# Side-chain swaps in a nanobody against a putative addiction module antidote protein

The target was a bacterial putative addiction module antidote protein, or possibly one domain of it: MTLETMPFDIAEHLNTPEEIREFLQEVAATGDESDFIHALSTAARAKGMTEIAKKVGVTRSSLYRSLAKSGNPRFSTIYKVTKALGVKLVVV

The starting binder was a nanobody, numbered sequentially along its chain: EVQLVESGGGLVQPGRSLTLSCAASGFTIEHNALGWYRQAPGKQRELVAAIYGEFTKYADSVKGRFTISRDNAKNSIYLQMNSLRPEDTALYYCAAQDEETFESYWGQGTQVTVSS

Backbone model:
């Protein structure tokens, strides 16, 4: 149910795979590692956190904690999340 | 306590420009998502523009006319509104989400009226 006043959540405005990719690209280019980790959380929420957690092989709550700004996920977690989101990490 | 304070609204003629400001206190806008929403009488509140880092997104109705920006040193975001039309008349709200807690914050709004 949505009331007249609703939470603001930028994830609700990432509605296509292209928007998710663009979002991650911009944060990666301009933010620090904490920003990128949290951007993965935002992208996962946009796609569906339960679906992403299932693909990564962890619980939903575990993924939330790993991708929090105070989190310190293993690179394997980061890699699996990017794959689950359908994006590729590249070196240029 | 978190506060978002909008300013810069007013009555303007069609085709003119306005710049809205939203000053935040009680949290830091850097590393968080912010946006501008508007609500016209009898309509639902709609996203106008959002910003996170350098990522921006605009409603189709304002693309090319409005620009969202931020100034981390002043802890503020802005909405530059060019080529204003009567249909842009609305109460404009600043919104933020703390990306650590996922709590949302809203300003009180600033009225923009575009009329001859």
């Amino acid at each position: 149910m949505t009331l007249e006043t609703m939470p603001f959540d930028i994830a609700e405005h990432l509605n296509t795979p292209e928007e998710i990719r663009e979002f991650l690209q911009e944060v990666a280019a301009t933010g620090d590692e904490s920003d990128f980790i949290h951007a993965l959380s935002t992208a996962a929420r946009a796609k569906g956190m339960t679906e992403i957690a299932k693909k990564v092989g962890v619980t939903r709550s575990s993924l939330y904690r790993s991708l929090a700004k105070s989190g310190n996920p293993r690179f394997s977690t980061i890699y699996k999340v990017t794959k689950a989101l359908g994006v590729k990490l590249v070196v240029v | 306590e978190v506060q978002l304070v909008e300013s810069g609204g007013g009555l303007v003629q069609p085709g003119r420009s306005l710049t809205l400001s939203c000053a935040a206190s009680g949290f830091t806008i850097e590393h968080n998502a912010l946006g501008w929403y508007r609500q016209a009488p009898g309509k639902q509140r709609e996203l106008v523009a959002a910003i996170y880092g350098e990522f921006t997104k605009y409603a189709d109705s304002v693309k090319g006319r409005f620009t969202i920006s931020r100034d981390n040193a002043k802890n503020s975001i802005y909405l530059q509104m060019n080529s204003l039309r009567p249909e842009d008349t609305a109460l404009y709200y600043c919104a933020a989400q703390d990306e650590e807690t996922f709590e949302s914050y809203w300003g009180q709004g600033t009225q923009v009226t575009v009329s001859s």

All structures and binding outcomes here were computed, so they describe how good an interface was predicted to be, with no experiment behind them.

## 1. A33->I

Predicted affinity following A33->I turned out lower than for the starting design, which remained the template, the best design so far and the basis of the next mutant. In CDR1, alanine had rested against the target's F8 and I10, whereas the isoleucine mutant could not be placed reliably. Isoleucine branches right beside the backbone and may have crowded this spot.

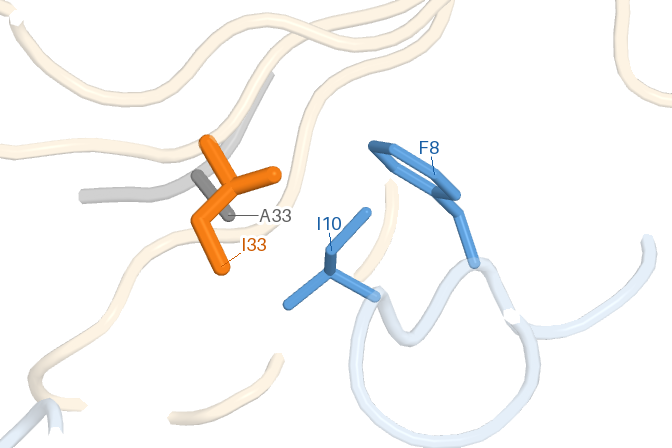
A33->I, with the old side chain in gray, the new one in orange and target residues F8 and I10 in blue. Only one of the repeated predictions is pictured each time, with dashes for its possible hydrogen bonds; the text counts only contacts that most of the models share.

## 2. F55->Y

F55->Y left the binder's modelled hold on the target about as it was, and the template stayed. This CDR2 phenylalanine lay against the target's hydrophobic I10, L14 and F23. Tyrosine kept those contacts and also reached target E26, suggesting that the shared ring mattered and the hydroxyl added little.

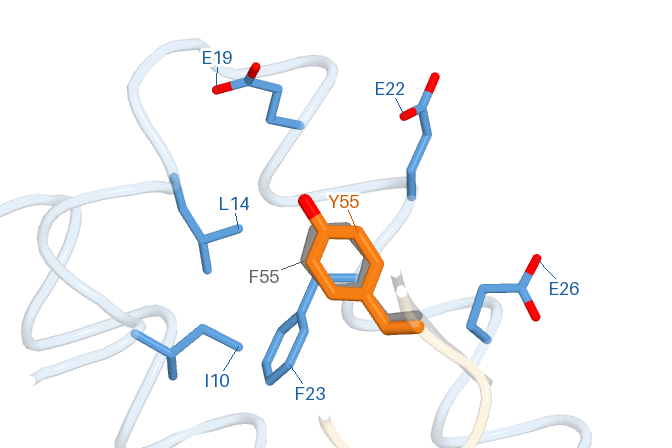
F55->Y beside target residues I10, L14, F23 and E26.

## 3. Y52->L

When Y52->L was introduced into the template, predicted binding held steady, and the swap was not kept. The CDR2 tyrosine had touched target I10, F23 and V27; leucine retained I10 and F23 but lost V27. A smaller hydrophobic side chain apparently covered enough of this patch.

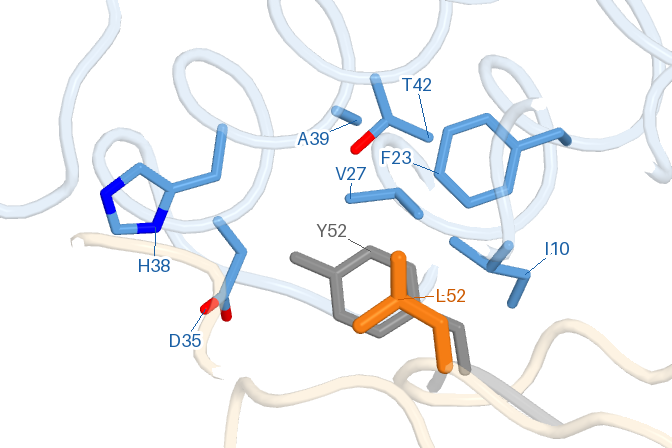
Y52->L near target residues I10, F23 and V27.

## 4. A33->L

A33->L yielded a binder predicted to be equivalent to the template, which was retained. Leucine still met target F8 and I10, but the binder shifted. The backbone of its E54 gained a hydrogen bond to target E26, and its F55 reached target E22. In exchange, binder H31 lost its hydrogen bond to target D35, while E54 and F55 left target T30 and I10, respectively. Leucine branches farther out than isoleucine, which may have allowed this accommodation.

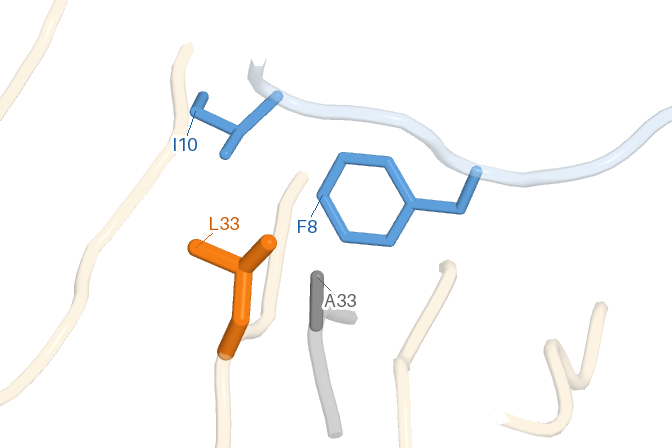
A33->L next to target residues F8 and I10.

## 5. S104->P

S104->P was tried, and computed binding dropped, so the serine stayed. This CDR3 residue had sat against target P7 and F8 and hydrogen-bonded to the F8 backbone. The mutant gave no trustworthy arrangement to inspect, but proline lacks a hydrogen-bond donor and restricts the backbone, and either could have hurt.

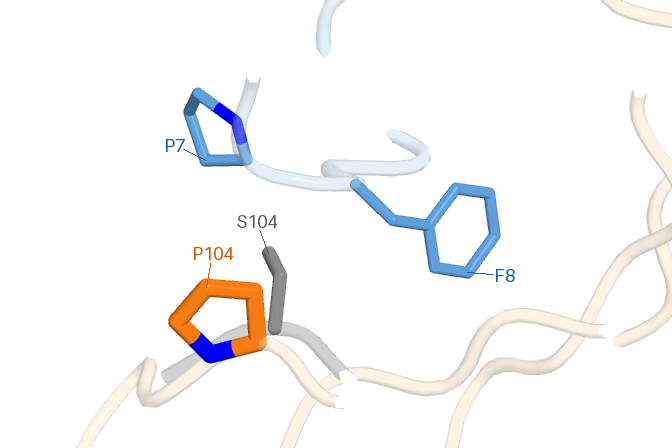
S104->P alongside target residues P7 and F8.

## 6. Y52->D

Expected affinity after Y52->D came out lower, and the swap was discarded. Tyrosine had covered target I10, F23 and V27, but with aspartate the binder's placement was uncertain. Since leucine had been tolerated, the likely trouble was a short, charged group facing a hydrophobic surface, where it would shed water without finding a partner.

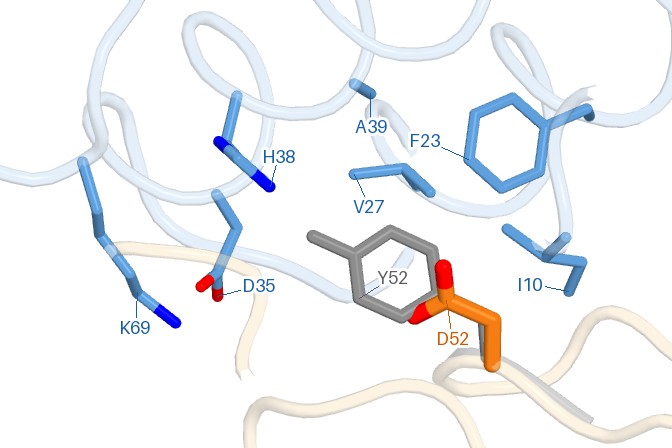
Y52->D with target residues including I10, F23, V27 and D35.

## 7. E99->M

E99->M left the binder's predicted hold far tighter, and this mutant became the template. In CDR3, glutamate had formed a salt bridge with target R45 and hydrogen bonds with target H38. Methionine gave these up, stayed against H38 and reached target I10 and T42. Elsewhere, binder Y52 gained a hydrogen bond to the backbone of target D35, and binder Q97 traded its bond to the target's F8 backbone for bonds to D9 and the I10 backbone.

A flexible, nonpolar side chain apparently suited this site better. Burying a charge can cost more than a salt bridge repays, although the rearranged hydrogen bonds may also have contributed.

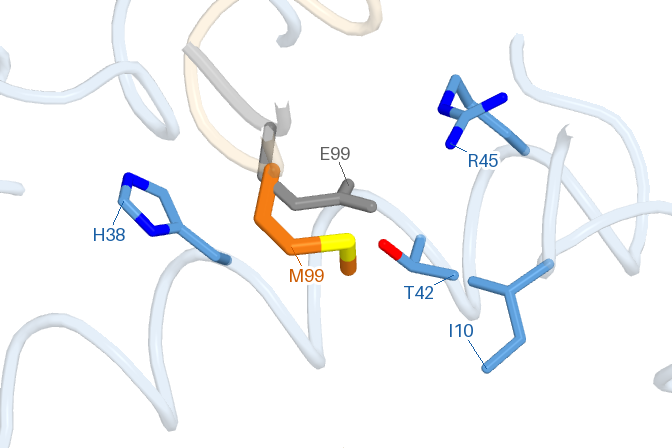
E99->M among target residues I10, H38, T42 and R45.

## 8. E54->D

When E54->D entered the new template, modelled binding held steady, and the swap was set aside. Both acids at this CDR2 position touched target T30 and sat near the negatively charged target E26. Shortening the side chain presumably left any repulsion in place.

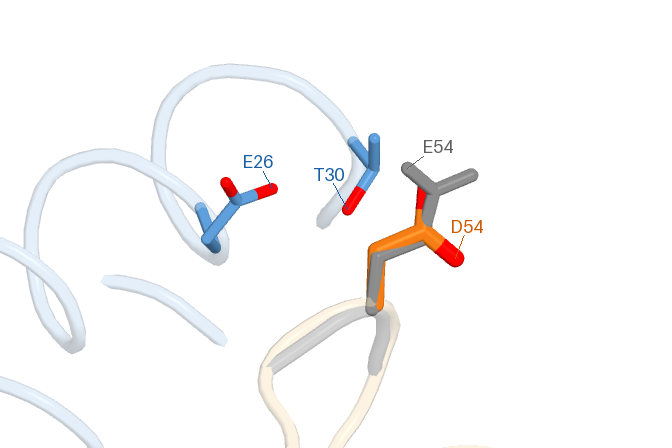
E54->D near target residues E26 and T30.

## 9. F55->Y

F55->Y, now applied alongside M99, again gave a binder predicted to match the template and was not adopted. Either ring contacted target I10, L14, E22, F23 and E26, although binder K57 no longer lay against target E19 in the mutant. The hydroxyl still seemed to offer no net benefit.

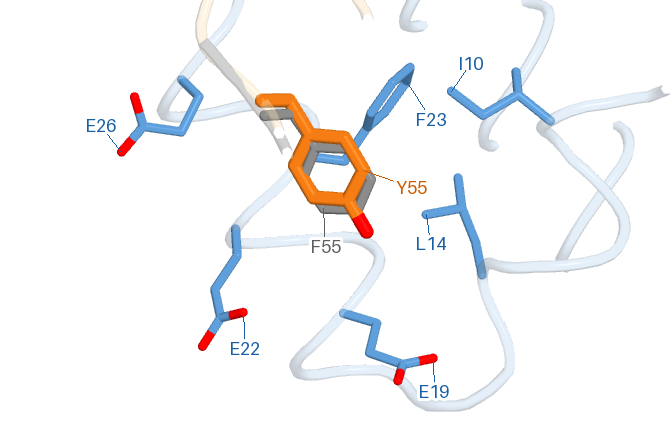
F55->Y among target residues I10, L14, E19, E22, F23 and E26.

## 10. S104->K

With S104->K, computed binding dropped sharply, and the template was unchanged. Lysine kept contact with target P7 and F8 and reached D9, but lost serine's hydrogen bond to the F8 backbone. Binder A50 gained contact with target F8, while binder K57 and F102 lost their packing against target H13 and R45, respectively. The long, charged chain probably both removed a short-range anchor and disturbed the wider fit.

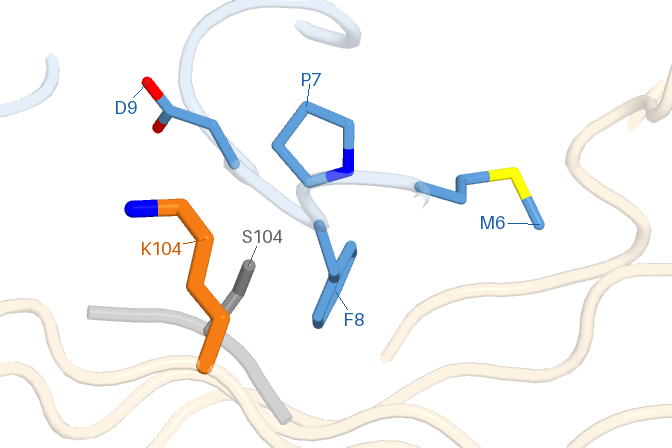
S104->K beside target residues M6, P7, F8 and D9.

## 11. E100->L

Predicted affinity following E100->L turned out lower, so glutamate remained at this CDR3 position. Leucine touched target H38 and K69 just as glutamate had, but the binder's neighbouring M99 lost contact with H38. That loss may have mattered, and an acid plausibly suited the nearby histidine and positively charged lysine better than a hydrocarbon did.

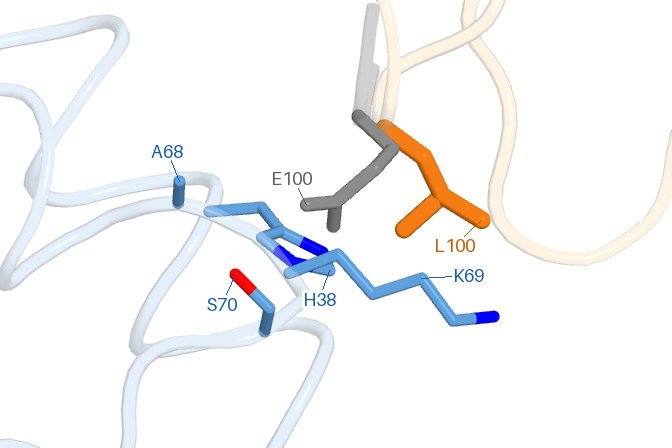
E100->L with target residues H38, A68, K69 and S70.

## 12. G35->S

G35->S left the expected hold on the target much as it was and was not carried forward. The CDR1 glycine had only grazed target F8, whereas serine made fuller contact. There seemed to be room for a small side chain, but little reward for a polar one beside this ring.

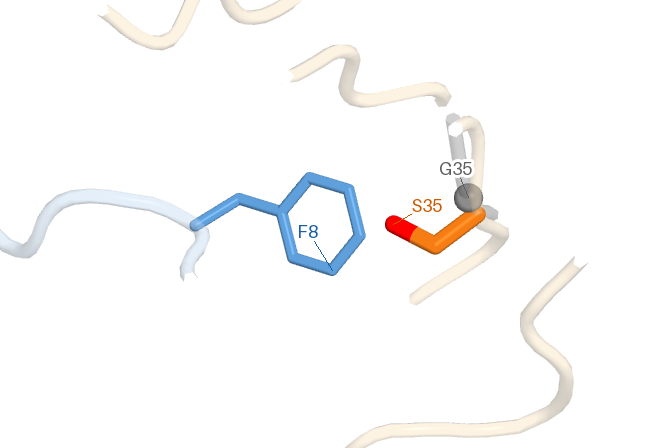
G35->S next to target residue F8.

## 13. A95->I

When A95->I was introduced, predicted binding declined, and the alanine was kept. Both side chains met target F8 from the base of CDR3. With isoleucine, however, binder A33 lost contact with F8, and framework residue W106 no longer packed against target M6 or F8. The extra bulk probably displaced other parts of the pocket around the ring.

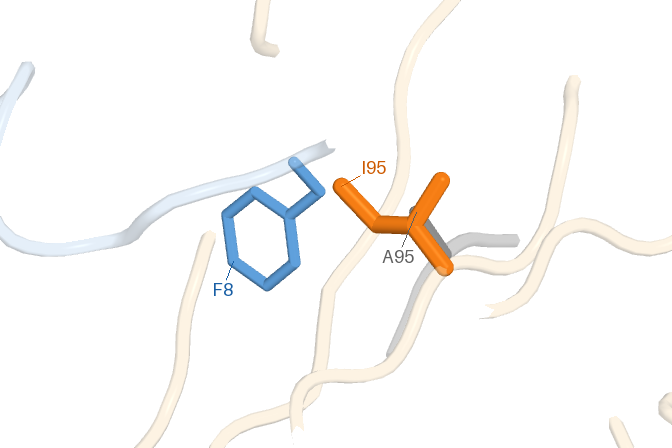
A95->I beside target residue F8.

## 14. E54->S

E54->S yielded a binder computed to be on a par with the template, which stayed in place. Serine removed the like charge near target E26, lay against that residue and hydrogen-bonded to its side chain and backbone, while still touching target T30. These contacts looked favorable and did not explain the lack of gain.

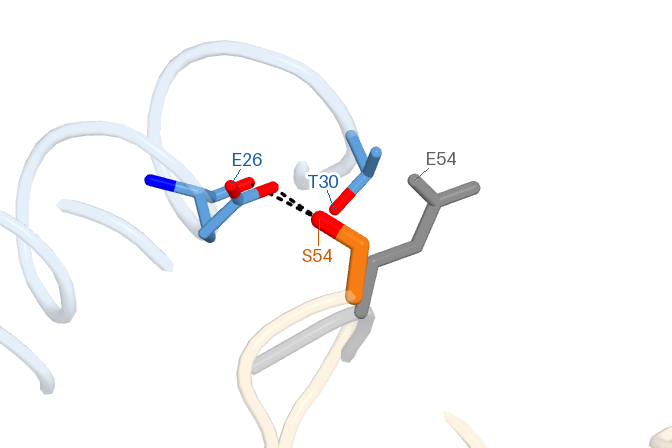
E54->S alongside target residues E26 and T30.

## 15. K57->N

K57->N was tried, and modelled binding fell steeply, so lysine stayed. From CDR2, it had lain against target H13 and E19, bonded to the H13 backbone and formed a salt bridge with E19. Asparagine preserved only the backbone bond, and a new contact between binder Y52 and target I10 did not compensate. Lysine's reach and positive charge were probably both useful.

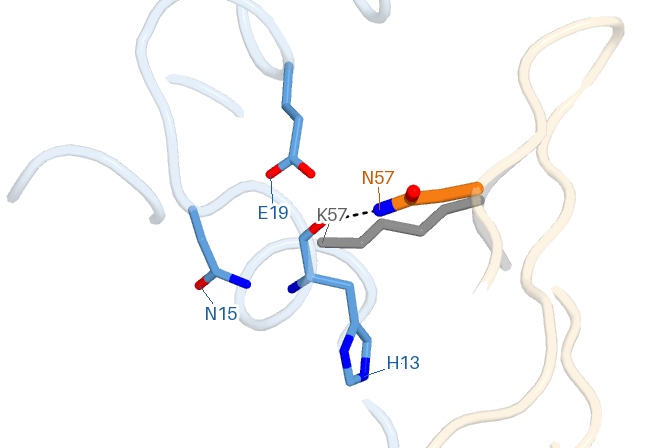
K57->N near target residues H13, N15 and E19.

## 16. S104->W

Expected affinity after S104->W proved lower, and the swap was dropped. Tryptophan remained against target P7 and F8 but lacked the bond to the F8 backbone. Binder W106 gained packing and a hydrogen bond with target L3, yet binder Y52 lost its bond to target D35 and binder M99 left target H38. As with proline and lysine, the result pointed to the value of serine's small size and hydroxyl.

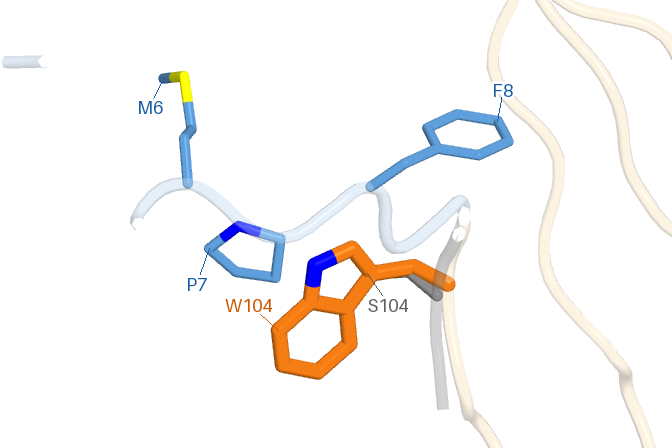
S104->W with target residues M6, P7 and F8.

## 17. E54->G

E54->G left the predicted hold tighter, and G54 joined M99 in the template. Glycine removed the negative charge near target E26 and replaced packing against target T30 with a hydrogen bond from its own backbone. Binder Y52 gained contact with target A39, while binder K57 lost its packing against target E19. Because serine had also removed the charge without benefit, glycine's backbone freedom was the likelier distinction, perhaps letting CDR2 settle against T30.

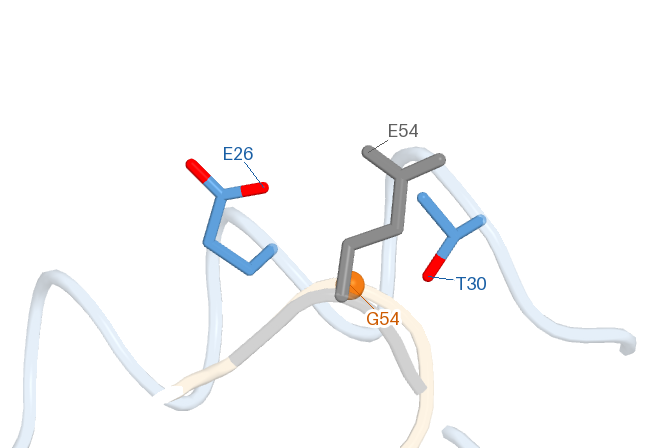
E54->G beside target residues E26 and T30.

## 18. F55->Q

When F55->Q was introduced into this template, computed binding declined greatly, and phenylalanine was retained. Its ring had spanned target I10, L14, E22, F23 and E26, whereas glutamine touched only F23. Binder Y52 also lost its bond to target D35 and its contact with A39, and binder G54 lost its bond to target T30. The ring seemed both to cover the hydrophobic patch and to brace the surrounding loop.

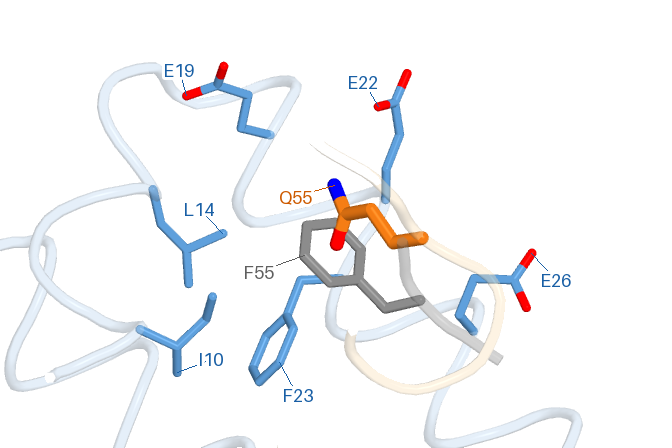
F55->Q among target residues I10, L14, E22, F23 and E26.

## 19. G53->A

G53->A yielded a binder predicted to be tighter, and it became the template. The CDR2 glycine had only brushed target T30, while alanine rested on target V27. Binder Y52 gained packing against target D35, and binder E100 gained a hydrogen bond to target S70 while losing its packing against H38. The added methyl group probably filled a small hydrophobic gap.

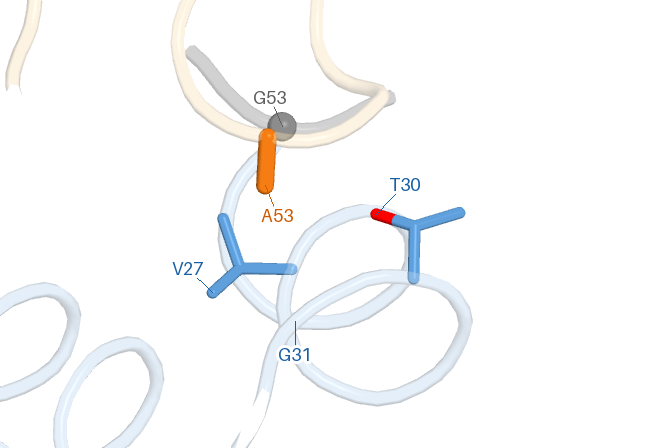
G53->A near target residues V27, T30 and G31.

## The best design and what the target wants

The best design carried E99->M + E54->G + G53->A and was predicted to bind far better than the start, with a confidently modelled interface.

Its sequence was: EVQLVESGGGLVQPGRSLTLSCAASGFTIEHNALGWYRQAPGKQRELVAAIYAGFTKYADSVKGRFTISRDNAKNSIYLQMNSLRPEDTALYYCAAQDMETFESYWGQGTQVTVSS

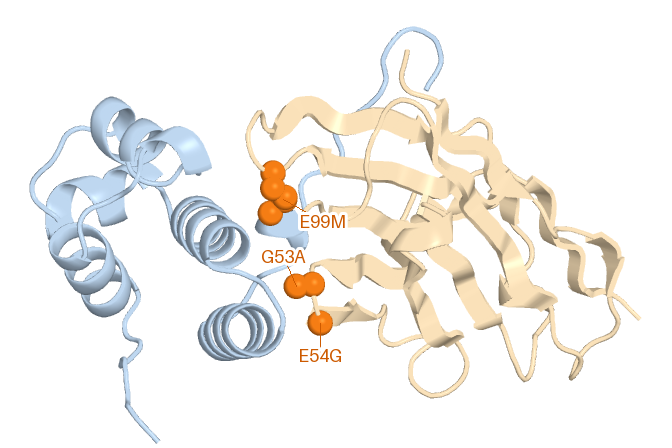
The whole final complex, with the target in pale blue, the binder in pale orange and the side chains that differ from the start as orange spheres.

The predictions favored a close-fitting pocket around target F8, lined by binder A33, Y37, A95, Q97, S104 and W106. Alanine suited positions 33 and 95, though leucine was tolerated at 33, and position 104 did best with a serine bonded to the target backbone. Y37, Q97 and W106 were never varied, so their importance was suggested by contacts alone.

Against the target's hydrophobic I10, L14, F23 and V27, the predictions favored an aromatic ring at binder position 55, tyrosine or leucine at 52, alanine at 53 and methionine at 99, with glycine at 54 bonding to target T30. Charge appeared useful at binder K57, opposite target E19, and at binder E100, beside target H38, K69 and S70.

They argued against isoleucine at binder positions 33 and 95, proline or large side chains at 104, acids at 52 and 99, glutamine in place of the ring at 55, and the neutral replacements tried at 57 and 100.